Side-chain substitutions in a minibinder against 4-oxalocrotonate tautomerase

The target was 4-oxalocrotonate tautomerase from Myxococcaceae.

Target sequence: MPYVKVEVTKDGVTREQKAALVQGVTALLQQVLNKDPSLTFVTIDEVDTDNWGVGGELVSDLRRKKAAAPAPSPAPIIGPSVLADTTGELPALLDCIATYLDGLYFADVERLARVFHPRARYFSTAEGSLKELDMPTYFDVVRGRVPASASQQPRYDRLLSVDLAGPHTALVKLECALSPRHFTDYLSLVKEQGQWRIISKVFEVRQLPPT

Starting binder sequence: RKIVFRLLLKGAPPADNDPRLEEPFLGDLNVTFSLPWPESEAEFERARAEVEAVFERLIRLNRNDAEMARQLREARERARAEVRAAWRETLAAQ

The predicted pose of the binder on its target:
Amino acid sequence: MPYVKVEVTKDGVTREQKAALVQGVTALLQQVLNKDPSLTFVTIDEVDTDNWGVGGELVSDLRRKKAAAPAPSPAPIIGPSVLADTTGELPALLDCIATYLDGLYFADVERLARVFHPRARYFSTAEGSLKELDMPTYFDVVRGRVPASASQQPRYDRLLSVDLAGPHTALVKLECALSPRHFTDYLSLVKEQGQWRIISKVFEVRQLPPT
Amino acid sequence: RKIVFRLLLKGAPPADNDPRLEEPFLGDLNVTFSLPWPESEAEFERARAEVEAVFERLIRLNRNDAEMARQLREARERARAEVRAAWRETLAAQ
């Protein structure tokens, strides 16, 4: 019969939060250890901050010191992107993405070569089987295109997601169109020698209906 | 130690981009970024400059969605205010 004691400082824990803790702990023991929930005992103790010490100081005193100091930094978002220092990287990454989108619209291999890693790979199965291109081959495809800019096609560019995992690694999801094709791109990017570059392009394509 | 911004914005219903789209796409924007908490005037000015650089680029990248561009301008005002508020807290603590 498992017994679990949860001790927390007296911070205004609600009845609803306590019920969630009891349920969560009971479910964890059932899932991990196959313990019968009807025989799992959970107690929750709220400890007054005058009764809790950290590093030789009462929590109540530590909180008084903190309340007199500047407000703490905003709470981090729980997730991989908040665990790494990415200060200053987003504008450079967005410039890389803007150059990529312009490279597609103008069929401009020089722009694309600046933002694709030389070892990058292009992948899709949207045409039935795996299409995998290296950069020289992909750039030859682009050179053979009539650019969307030549007919002044409307731009459908939309940035959907940016995930900076750290100062060297990013995942970007975006949409664009090169009529009659509409694309959803999943781009993986690396930063190498101070430059953001696409290392993988995986995409879905759909055809626009005929006019 | 950082100011964290979470942009979870919903795009407008499809605009008149390409009328041939049978089900026009509706994009949400999901971007998270952070700035160092400003501890000096130089850091404050750098944080302000980074807010401007980020939002200028996000707005430009989403210019084809007028509702998204509008929401990004509103988020820019909130981000500007958050940087100023963080700096004011630093000054009040000195």
């Amino acid at each position: 019969m498992p017994y679990v004691k949860v001790e927390v400082t007296k911070d205004g824990v609600t009845r609803e939060q306590k019920a969630a803790l009891v349920q969560g702990v009971t479910a964890l023991l059932q899932q991990v250890l196959n313990k019968d929930p009807s025989l799992t005992f959970v107690t929750i103790d709220e400890v007054d901050t005058d009764n809790w010490g950290v590093g030789g100081e009462l929590v109540s005193d530590l909180r008084r010191k903190k309340a007199a100091a500047p407000a703490p930094s905003p709470a981090p978002i729980i997730g991989p992107s908040v665990l790494a220092d990415t200060t200053g990287e987003l504008p450079a990454l967005l410039d890389c993405i803007a150059t990529y989108l312009d490279g597609l619209y103008f069929a401009d291999v020089e722009r694309l070569a600046r933002v694709f890693h030389p070892r990058a790979r292009y992948f899709s199965t949207a045409e039935g089987s795996l299409k995998e291109l290296d950069m020289p081959t992909y750039f030859d495809v682009v050179r053979g295109r009539v650019p969307a800019s030549a007919s002044q096609q409307p731009r459908y560019d939309r940035l959907l997601s940016v995930d900076l995992a750290g100062p060297h690694t990013a995942l970007v999801k975006l949409e664009c169109a090169l009529s009659p094709r509409h694309f959803t791109d999943y781009l993986s990017l690396v930063k190498e020698q101070g430059q953001w570059r696409i290392i993988s392009k995986v995409f879905e394509v759909r055809q626009l209906p005929p006019t | 130690r950082k100011i964290v911004f979470r942009l979870l914005l919903k795009g407008a219903p499809p605009a008149d981009n390409d009328p041939r789209l049978e089900e026009p796409f509706l994009g949400d924007l999901n971007v998270t970024f952070s700035l160092p908490w400003p501890e000096s005037e130089a850091e404050f000015e750098r944080a302000r400059a980074e807010v401007e650089a980020v939002f200028e680029r996000l707005i430009r990248l989403n210019r084809n969605d007028a509702e998204m561009a509008r929401q990004l301008r509103e988020a820019r005002e909130r981000a500007r205010a958050e940087v100023r508020a963080a700096w004011r807290e630093t000054l009040a603590a000195q």

All structures and effects on binding were computed rather than measured, each verdict reflecting how a predicted interface was rated.

(1) The first mutant changed binder glutamate 50 to asparagine, valine 54 to tyrosine and alanine 93 to valine. In the second helix, Glu50 had hydrogen-bonded to the backbone of target Gly88 and Val54 had rested against target Leu90 and Pro91, while Ala93, in the third helix, had grazed target Pro70. The mutant was predicted to bind far worse, and the starting design remained the parent. Asn50 lost the hydrogen bond, and Tyr54 lay against target Leu90 and Leu94, leaving Pro91. A shorter reach at position 50 or excess bulk at 54 could each have been responsible.

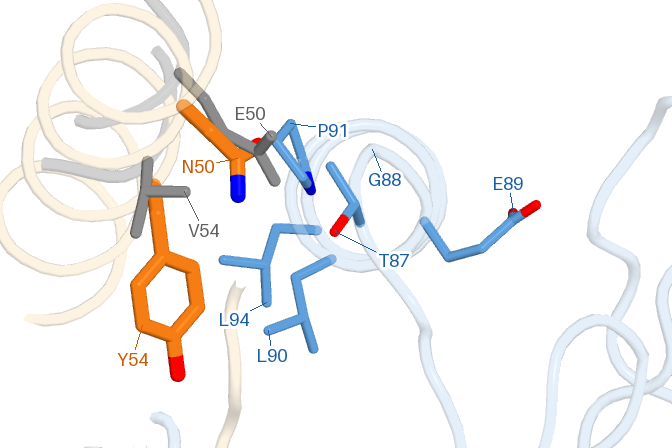
Valine 54 to tyrosine and glutamate 50 to asparagine near target Gly88, Leu90, Pro91 and Leu94, with old side chains gray, new ones orange and target residues blue. Only one of the repeated predictions is pictured each time, with dashes for its possible hydrogen bonds; the text follows the consensus of the predictions, so the two can differ.

(2) Binder asparagine 17 was changed to glycine, aspartate 28 to proline and leucine 35 to valine. Among the loop residues, Asn17 had lain against target Tyr156 and made a backbone hydrogen bond to it, and Asp28 had brushed target Leu159 and Leu160. Leu35, in the second strand, had no lasting contact. Computed binding stayed about level, and the parent was kept. The binder shifted, leaving Gly17 only marginally at target Tyr156, but binder Pro14 settled against that ring and may have compensated.

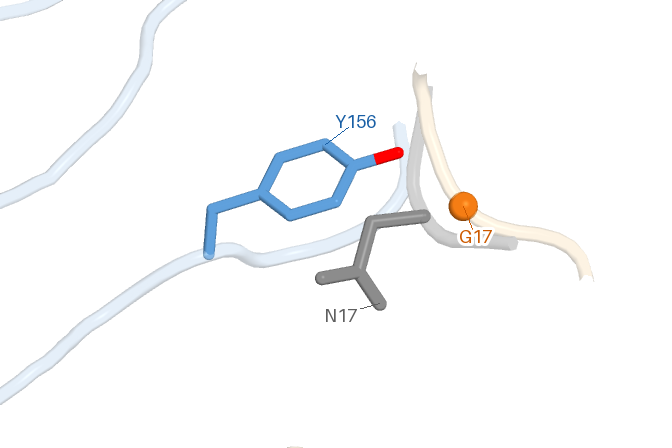
Asparagine 17 to glycine beside target Tyr156, with the parent superimposed on the mutant's pose.

(3) Binder valine 54, which sat against target Leu90 and Pro91, was changed to isoleucine. The modelled interaction was essentially unchanged, and the parent stayed. Ile54 kept the same partners, suggesting that this nonpolar patch accepted a slightly larger branched side chain without gaining from it.

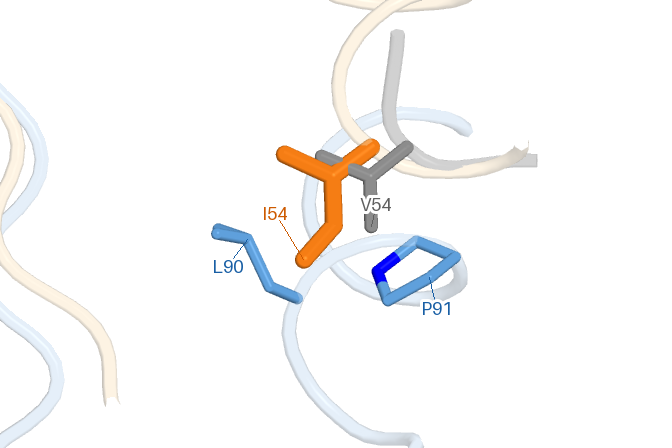
Valine 54 to isoleucine beside target Leu90 and Pro91.

(4) This mutant changed binder valine 4 to tyrosine, glycine 27 to glutamate and serine 34 to asparagine. The strand residues Val4 and Ser34 had no stable partners, and the loop residue Gly27 had skimmed target Arg158 and Leu160. The calculation showed no clear preference, so the parent was retained. Tyr4 grazed target Leu83, Asn34 hydrogen-bonded to the backbone of target Ala84, and Glu27 leaned on target Leu160. Repulsion between Glu27 and nearby target Glu175 may have cancelled these additions.

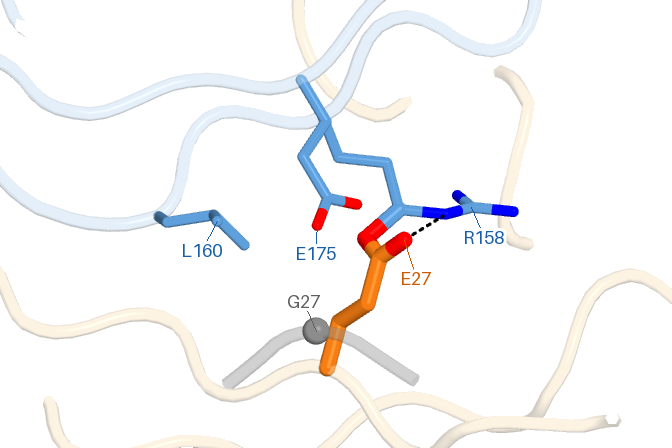
Glycine 27 to glutamate near target Arg158, Leu160 and Glu175.

(5) In the binder's second helix, arginine 60 was changed to tyrosine and leucine 61 to phenylalanine. Arg60 had formed a salt bridge with target Asp95, and Leu61 had fitted against target Leu94 and Ala98. The modelled interface deteriorated sharply, and both substitutions were dropped. Tyr60 lost the salt bridge, while Phe61 extended its contacts to target Ile97, Leu101 and Leu159. Binder Arg57 also came away from target Pro91. The larger ring may have displaced the helix, although the missing charge was an equally plausible cause.

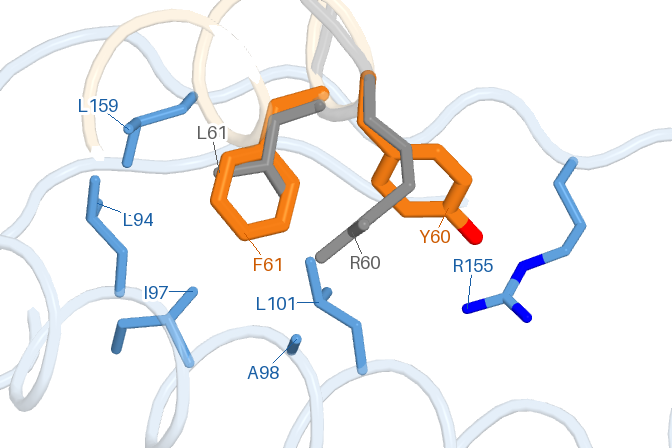
Leucine 61 to phenylalanine and arginine 60 to tyrosine near target Leu94, Ala98, Arg155 and Leu159, with the parent superimposed on the mutant's pose.

(6) Binder leucine 21 was changed to alanine and leucine 61 to tryptophan. Leu21, in the first helix, had contacted target Leu208, and Leu61 had contacted target Leu94 and Ala98. Computed binding went down steeply, leaving the parent in place. The mutant could not be positioned reliably on the target, so its contacts were unknown. Crowding at position 61 would fit both this result and the phenylalanine mutant, but the loss of nonpolar surface at 21 could also have mattered.

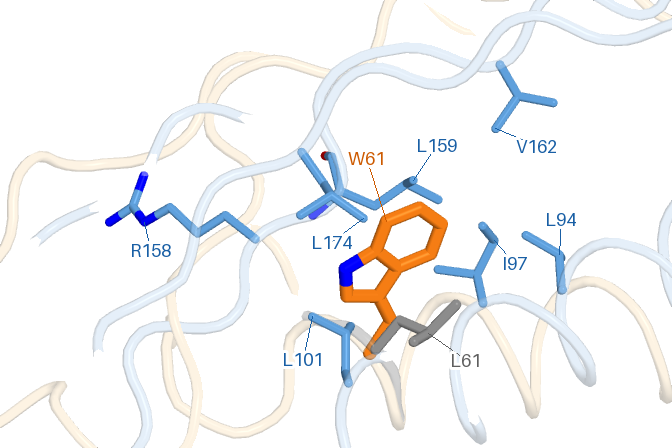
Leucine 61 to tryptophan near target Leu94, Ile97, Leu101 and Leu159, with the mutant superimposed on the parent's pose.

(7) Isoleucine 3, a residue of the binder's first strand with no persistent target contact, was changed to valine. The mutant was predicted to bind about as well as the parent and was not adopted. Val3 likewise had no partner, which probably explained why removing a methyl group mattered little.

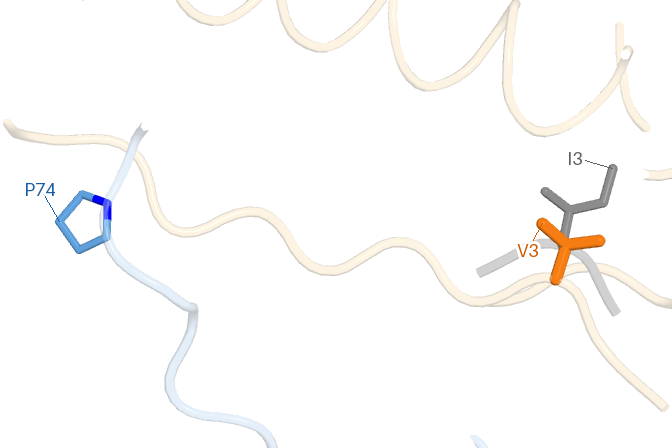
Isoleucine 3 to valine, shown with target Pro74.

(8) Binder aspartate 28 was changed to isoleucine, arginine 57 to asparagine and alanine 93 to leucine. Arg57, in the second helix, had stretched along target Pro91, Leu94 and Asp95, hydrogen-bonding to the Pro91 backbone and forming a salt bridge with Asp95. Binder Asp28 and Ala93 had made only glancing contacts. The modelled interaction became much weaker, and the parent stood. Ile28 remained marginal and Leu93 had no partner. Asn57 still touched target Leu94 and hydrogen-bonded to Pro91 and Asp95, but a short neutral amide probably could not replace arginine's charge and long contact surface. The accompanying substitutions left this attribution uncertain.

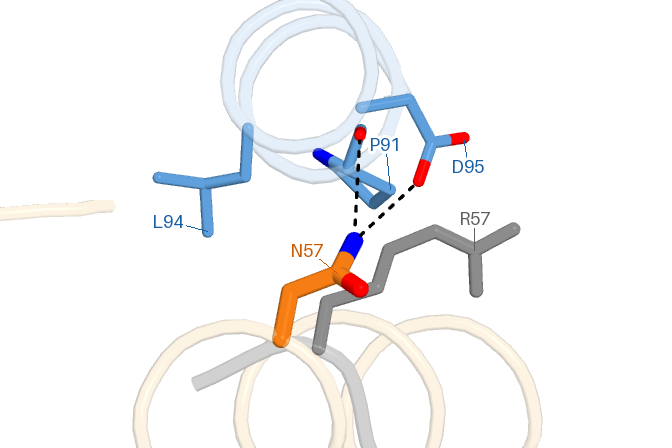
Arginine 57 to asparagine beside target Pro91, Leu94 and Asp95.

(9) At the binder's amino terminus, arginine 1, which had no regular contact with the target, was changed to asparagine. The modelled interface neither improved nor deteriorated appreciably, and the parent was kept. Asn1 was similarly unengaged, so charge at this position appeared unimportant.

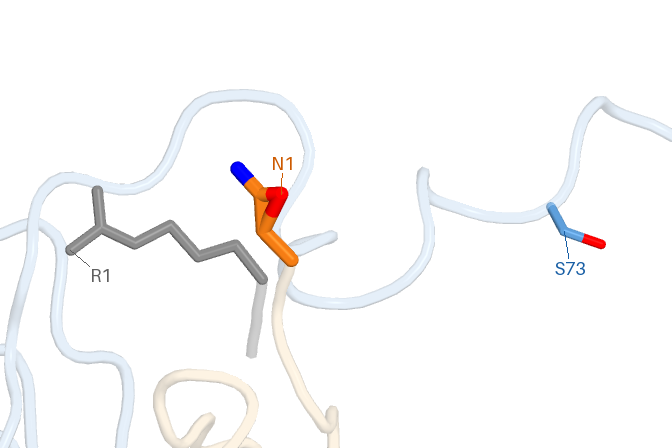
Arginine 1 to asparagine, shown with target Ser73.

(10) This mutant changed binder valine 54 to isoleucine and aspartate 65 to serine. Val54 had touched target Leu90 and Pro91, and Asp65, in the loop after the second helix, had lain against target Arg158 in a salt bridge. The mutant was favored by the calculation and became the parent. Ile54 kept the same partners, whereas Ser65 had none. Binder Ala12 and Pro24 gained backbone hydrogen bonds to target Arg158 and Arg206, respectively, while binder Leu21 left target Leu208. Because Ile54 alone had been neutral, the gain pointed to Ser65, at least in this pairing. Giving up the salt bridge may have freed target Arg158 for a more favorable arrangement.

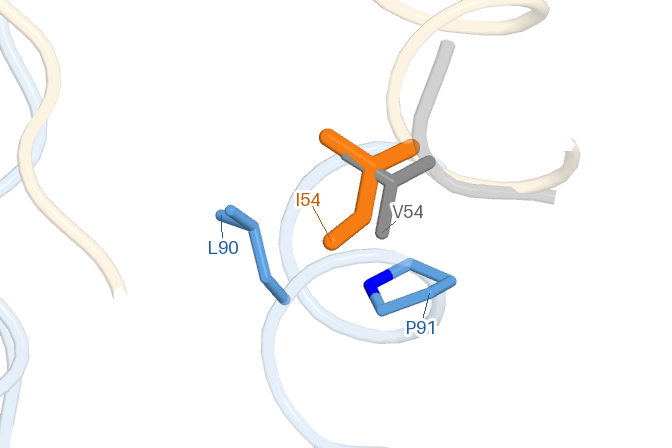
Valine 54 to isoleucine, shown with target Leu90 and Pro91.

(11) Proline 24, in the binder's first helix, was changed to leucine. Its backbone had hydrogen-bonded to target Arg206. Computed binding went up, and Leu24 was carried forward. The leucine nestled against target His182, Arg206 and Leu208, and its backbone now bonded to His182. Binder Arg20 and Leu21 also engaged target Pro210 and Pro209, respectively. The longer nonpolar side chain probably covered surface that proline could not reach, and a less constrained backbone may have helped.

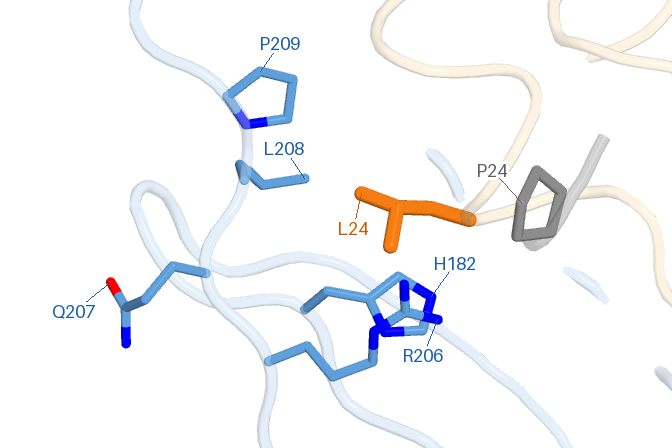
Proline 24 to leucine near target His182, Arg206 and Leu208, with the preceding binder superimposed on the mutant's pose.

(12) Binder alanine 12 was changed to leucine, glutamate 23 to arginine and aspartate 28 to threonine. The loop residue Ala12 had made a backbone hydrogen bond to target Arg158, while Glu23 and Asp28 had lightly touched target Arg206 and Leu160, respectively. The calculation strongly disfavored this mutant, and it was set aside. Leu12 lost the hydrogen bond, Arg23 had no stable contact, and Thr28 stayed peripheral. Binder Pro14 also left target Tyr156. Bulk at position 12 may have dislodged the loop, or Arg23 may have been repelled by target Arg206.

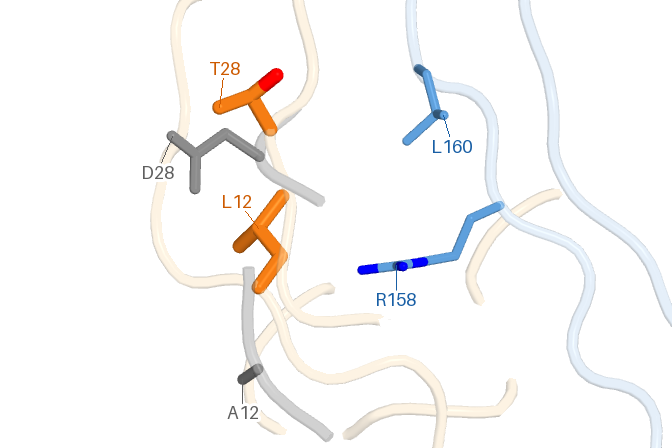
Aspartate 28 to threonine and alanine 12 to leucine near target Arg158 and Leu160.

(13) Binder arginine 57 was changed to methionine. The arginine had spanned target Pro91, Leu94 and Asp95, bonding to the Pro91 backbone and pairing with the Asp95 charge. This mutant was predicted to bind worse, so Arg57 was retained. Of these partners, Met57 kept only Leu94. As a single substitution, it indicated that a long nonpolar chain was insufficient here, probably because it lacked arginine's charged, hydrogen-bonding tip.

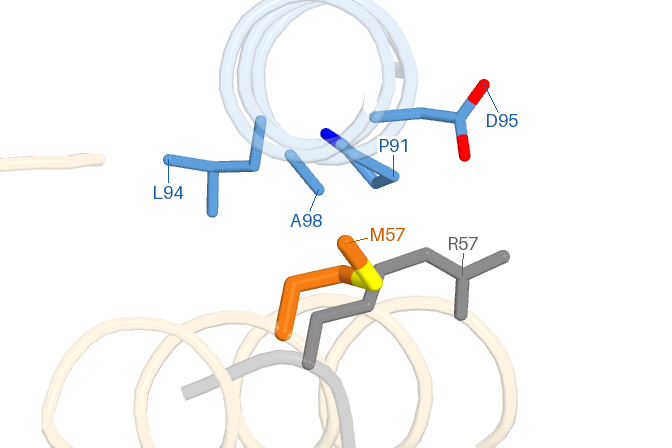
Arginine 57 to methionine near target Pro91, Leu94, Asp95 and Ala98.

(14) Binder glutamate 50 was changed to tyrosine and methionine 68 to glutamate. Glu50 had rested on target Thr87 and Pro91 and bonded to the Gly88 backbone, while Met68, in the third helix, had brushed target Arg158. The modelled interaction got weaker, and neither substitution was kept. Tyr50 preserved the hydrogen bond but left target Thr87 and Pro91. Glu68 formed a salt bridge with target Arg158, which lost its bond to binder Ala12, and binder Asn30 lost its backbone pairing with target Val162. An acid at target Arg158 may have competed with better contacts, as inferred for binder Asp65, though Tyr50 could also have been responsible.

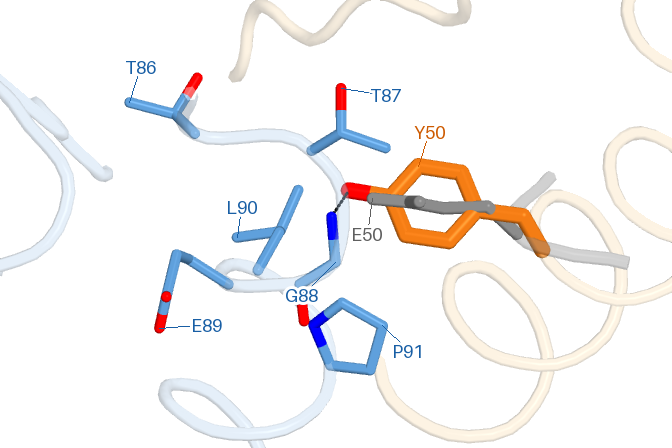
Glutamate 50 to tyrosine beside target Thr87, Gly88 and Pro91.

(15) This mutant changed binder glutamate 50 to serine and arginine 57 to tryptophan. Glu50 had engaged target Thr87, Gly88 and Pro91, and Arg57 had engaged target Pro91, Leu94 and Asp95. Computed binding fell by a wide margin, and the parent was unchanged. Ser50 had no lasting contact, and Trp57 covered target Leu94, Asp95 and Ala98 without the salt bridge or hydrogen bond. Binder Asn30 again lost its pairing with target Val162. Removing polar anchors at both positions probably loosened the helix's hold.

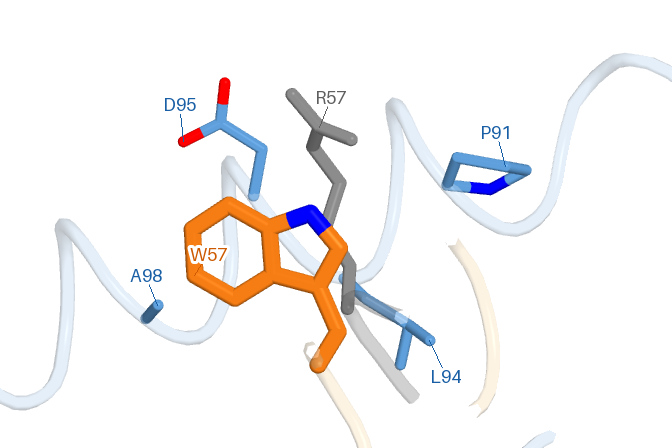
Arginine 57 to tryptophan near target Pro91, Leu94, Asp95 and Ala98.

(16) Binder asparagine 64 was changed to serine, alanine 69 to valine and arginine 84 to glutamate. The loop residue Asn64 had lain against target Tyr156 and hydrogen-bonded to Arg158 and to the backbones of Tyr156 and Asp157. Binder Ala69 and Arg84, in the third helix, had no stable target contacts. The modelled interface improved, and all three substitutions were kept. Ser64 retained the contact with target Tyr156 and the bond to Arg158, while binder Val69 and Glu84 remained unengaged. Binder Phe25 gained contact with target Arg158, and binder Asn62 bonded to the backbone of target Leu159. The smaller serine may have let its surroundings settle, but no substitution could be credited individually.

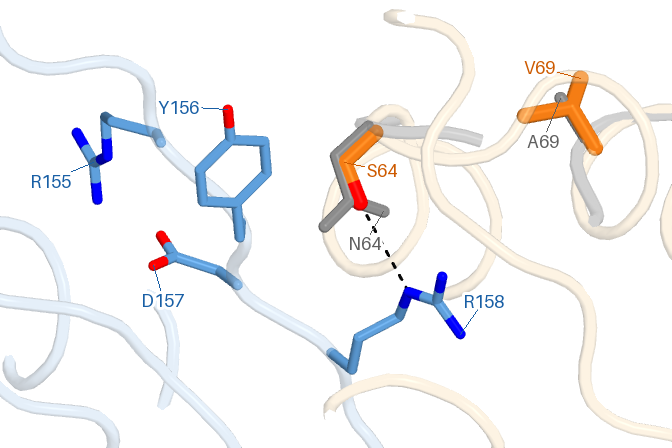
Asparagine 64 to serine and alanine 69 to valine, shown with target Arg155, Tyr156, Asp157 and Arg158.

The best design overall was mutant 16, which carried Leu24, Ile54, Ser64, Ser65, Val69 and Glu84 and was predicted to bind far better than the starting binder.

Final binder sequence: RKIVFRLLLKGAPPADNDPRLEELFLGDLNVTFSLPWPESEAEFERARAEVEAIFERLIRLNRSSAEMVRQLREARERARAEVEAAWRETLAAQ

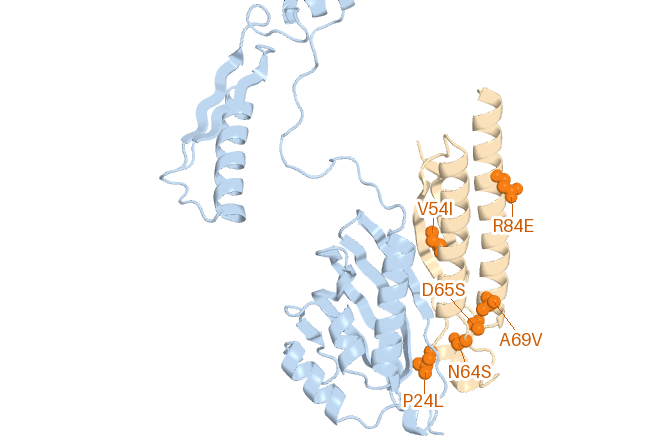
The whole final complex, with the target pale blue, the binder pale orange and side chains that differ from the start as orange spheres.

Along the target helix from Leu90 to Ala98, the predictions favored moderately sized aliphatic binder residues: valine or isoleucine at 54 and leucine at 61, supported by Phe33, Ala53 and Leu58. They also favored keeping binder Glu50 at target Gly88 and binder Arg57 at target Asp95, since every mutant that replaced either was predicted to bind worse. Aromatic residues at 54 or 61 appeared only in strongly disfavored mutants, although always alongside other substitutions. Nearby, binder Asn30 paired backbone to backbone with target Leu160 and Val162.

Around target Tyr156, Arg158, His182 and Leu208, the predictions favored leucine over proline at binder position 24, with Leu21 and Phe25 supplying further nonpolar contact. The preferred design had small, uncharged residues at binder positions 12, 64 and 65, and met target Arg158 with hydrogen bonds and an aromatic ring. On this partly confounded evidence, the features to avoid were added bulk at binder positions 12, 54 and 61, loss of the polar anchors at 50 and 57, and acidic side chains directed at target Arg158.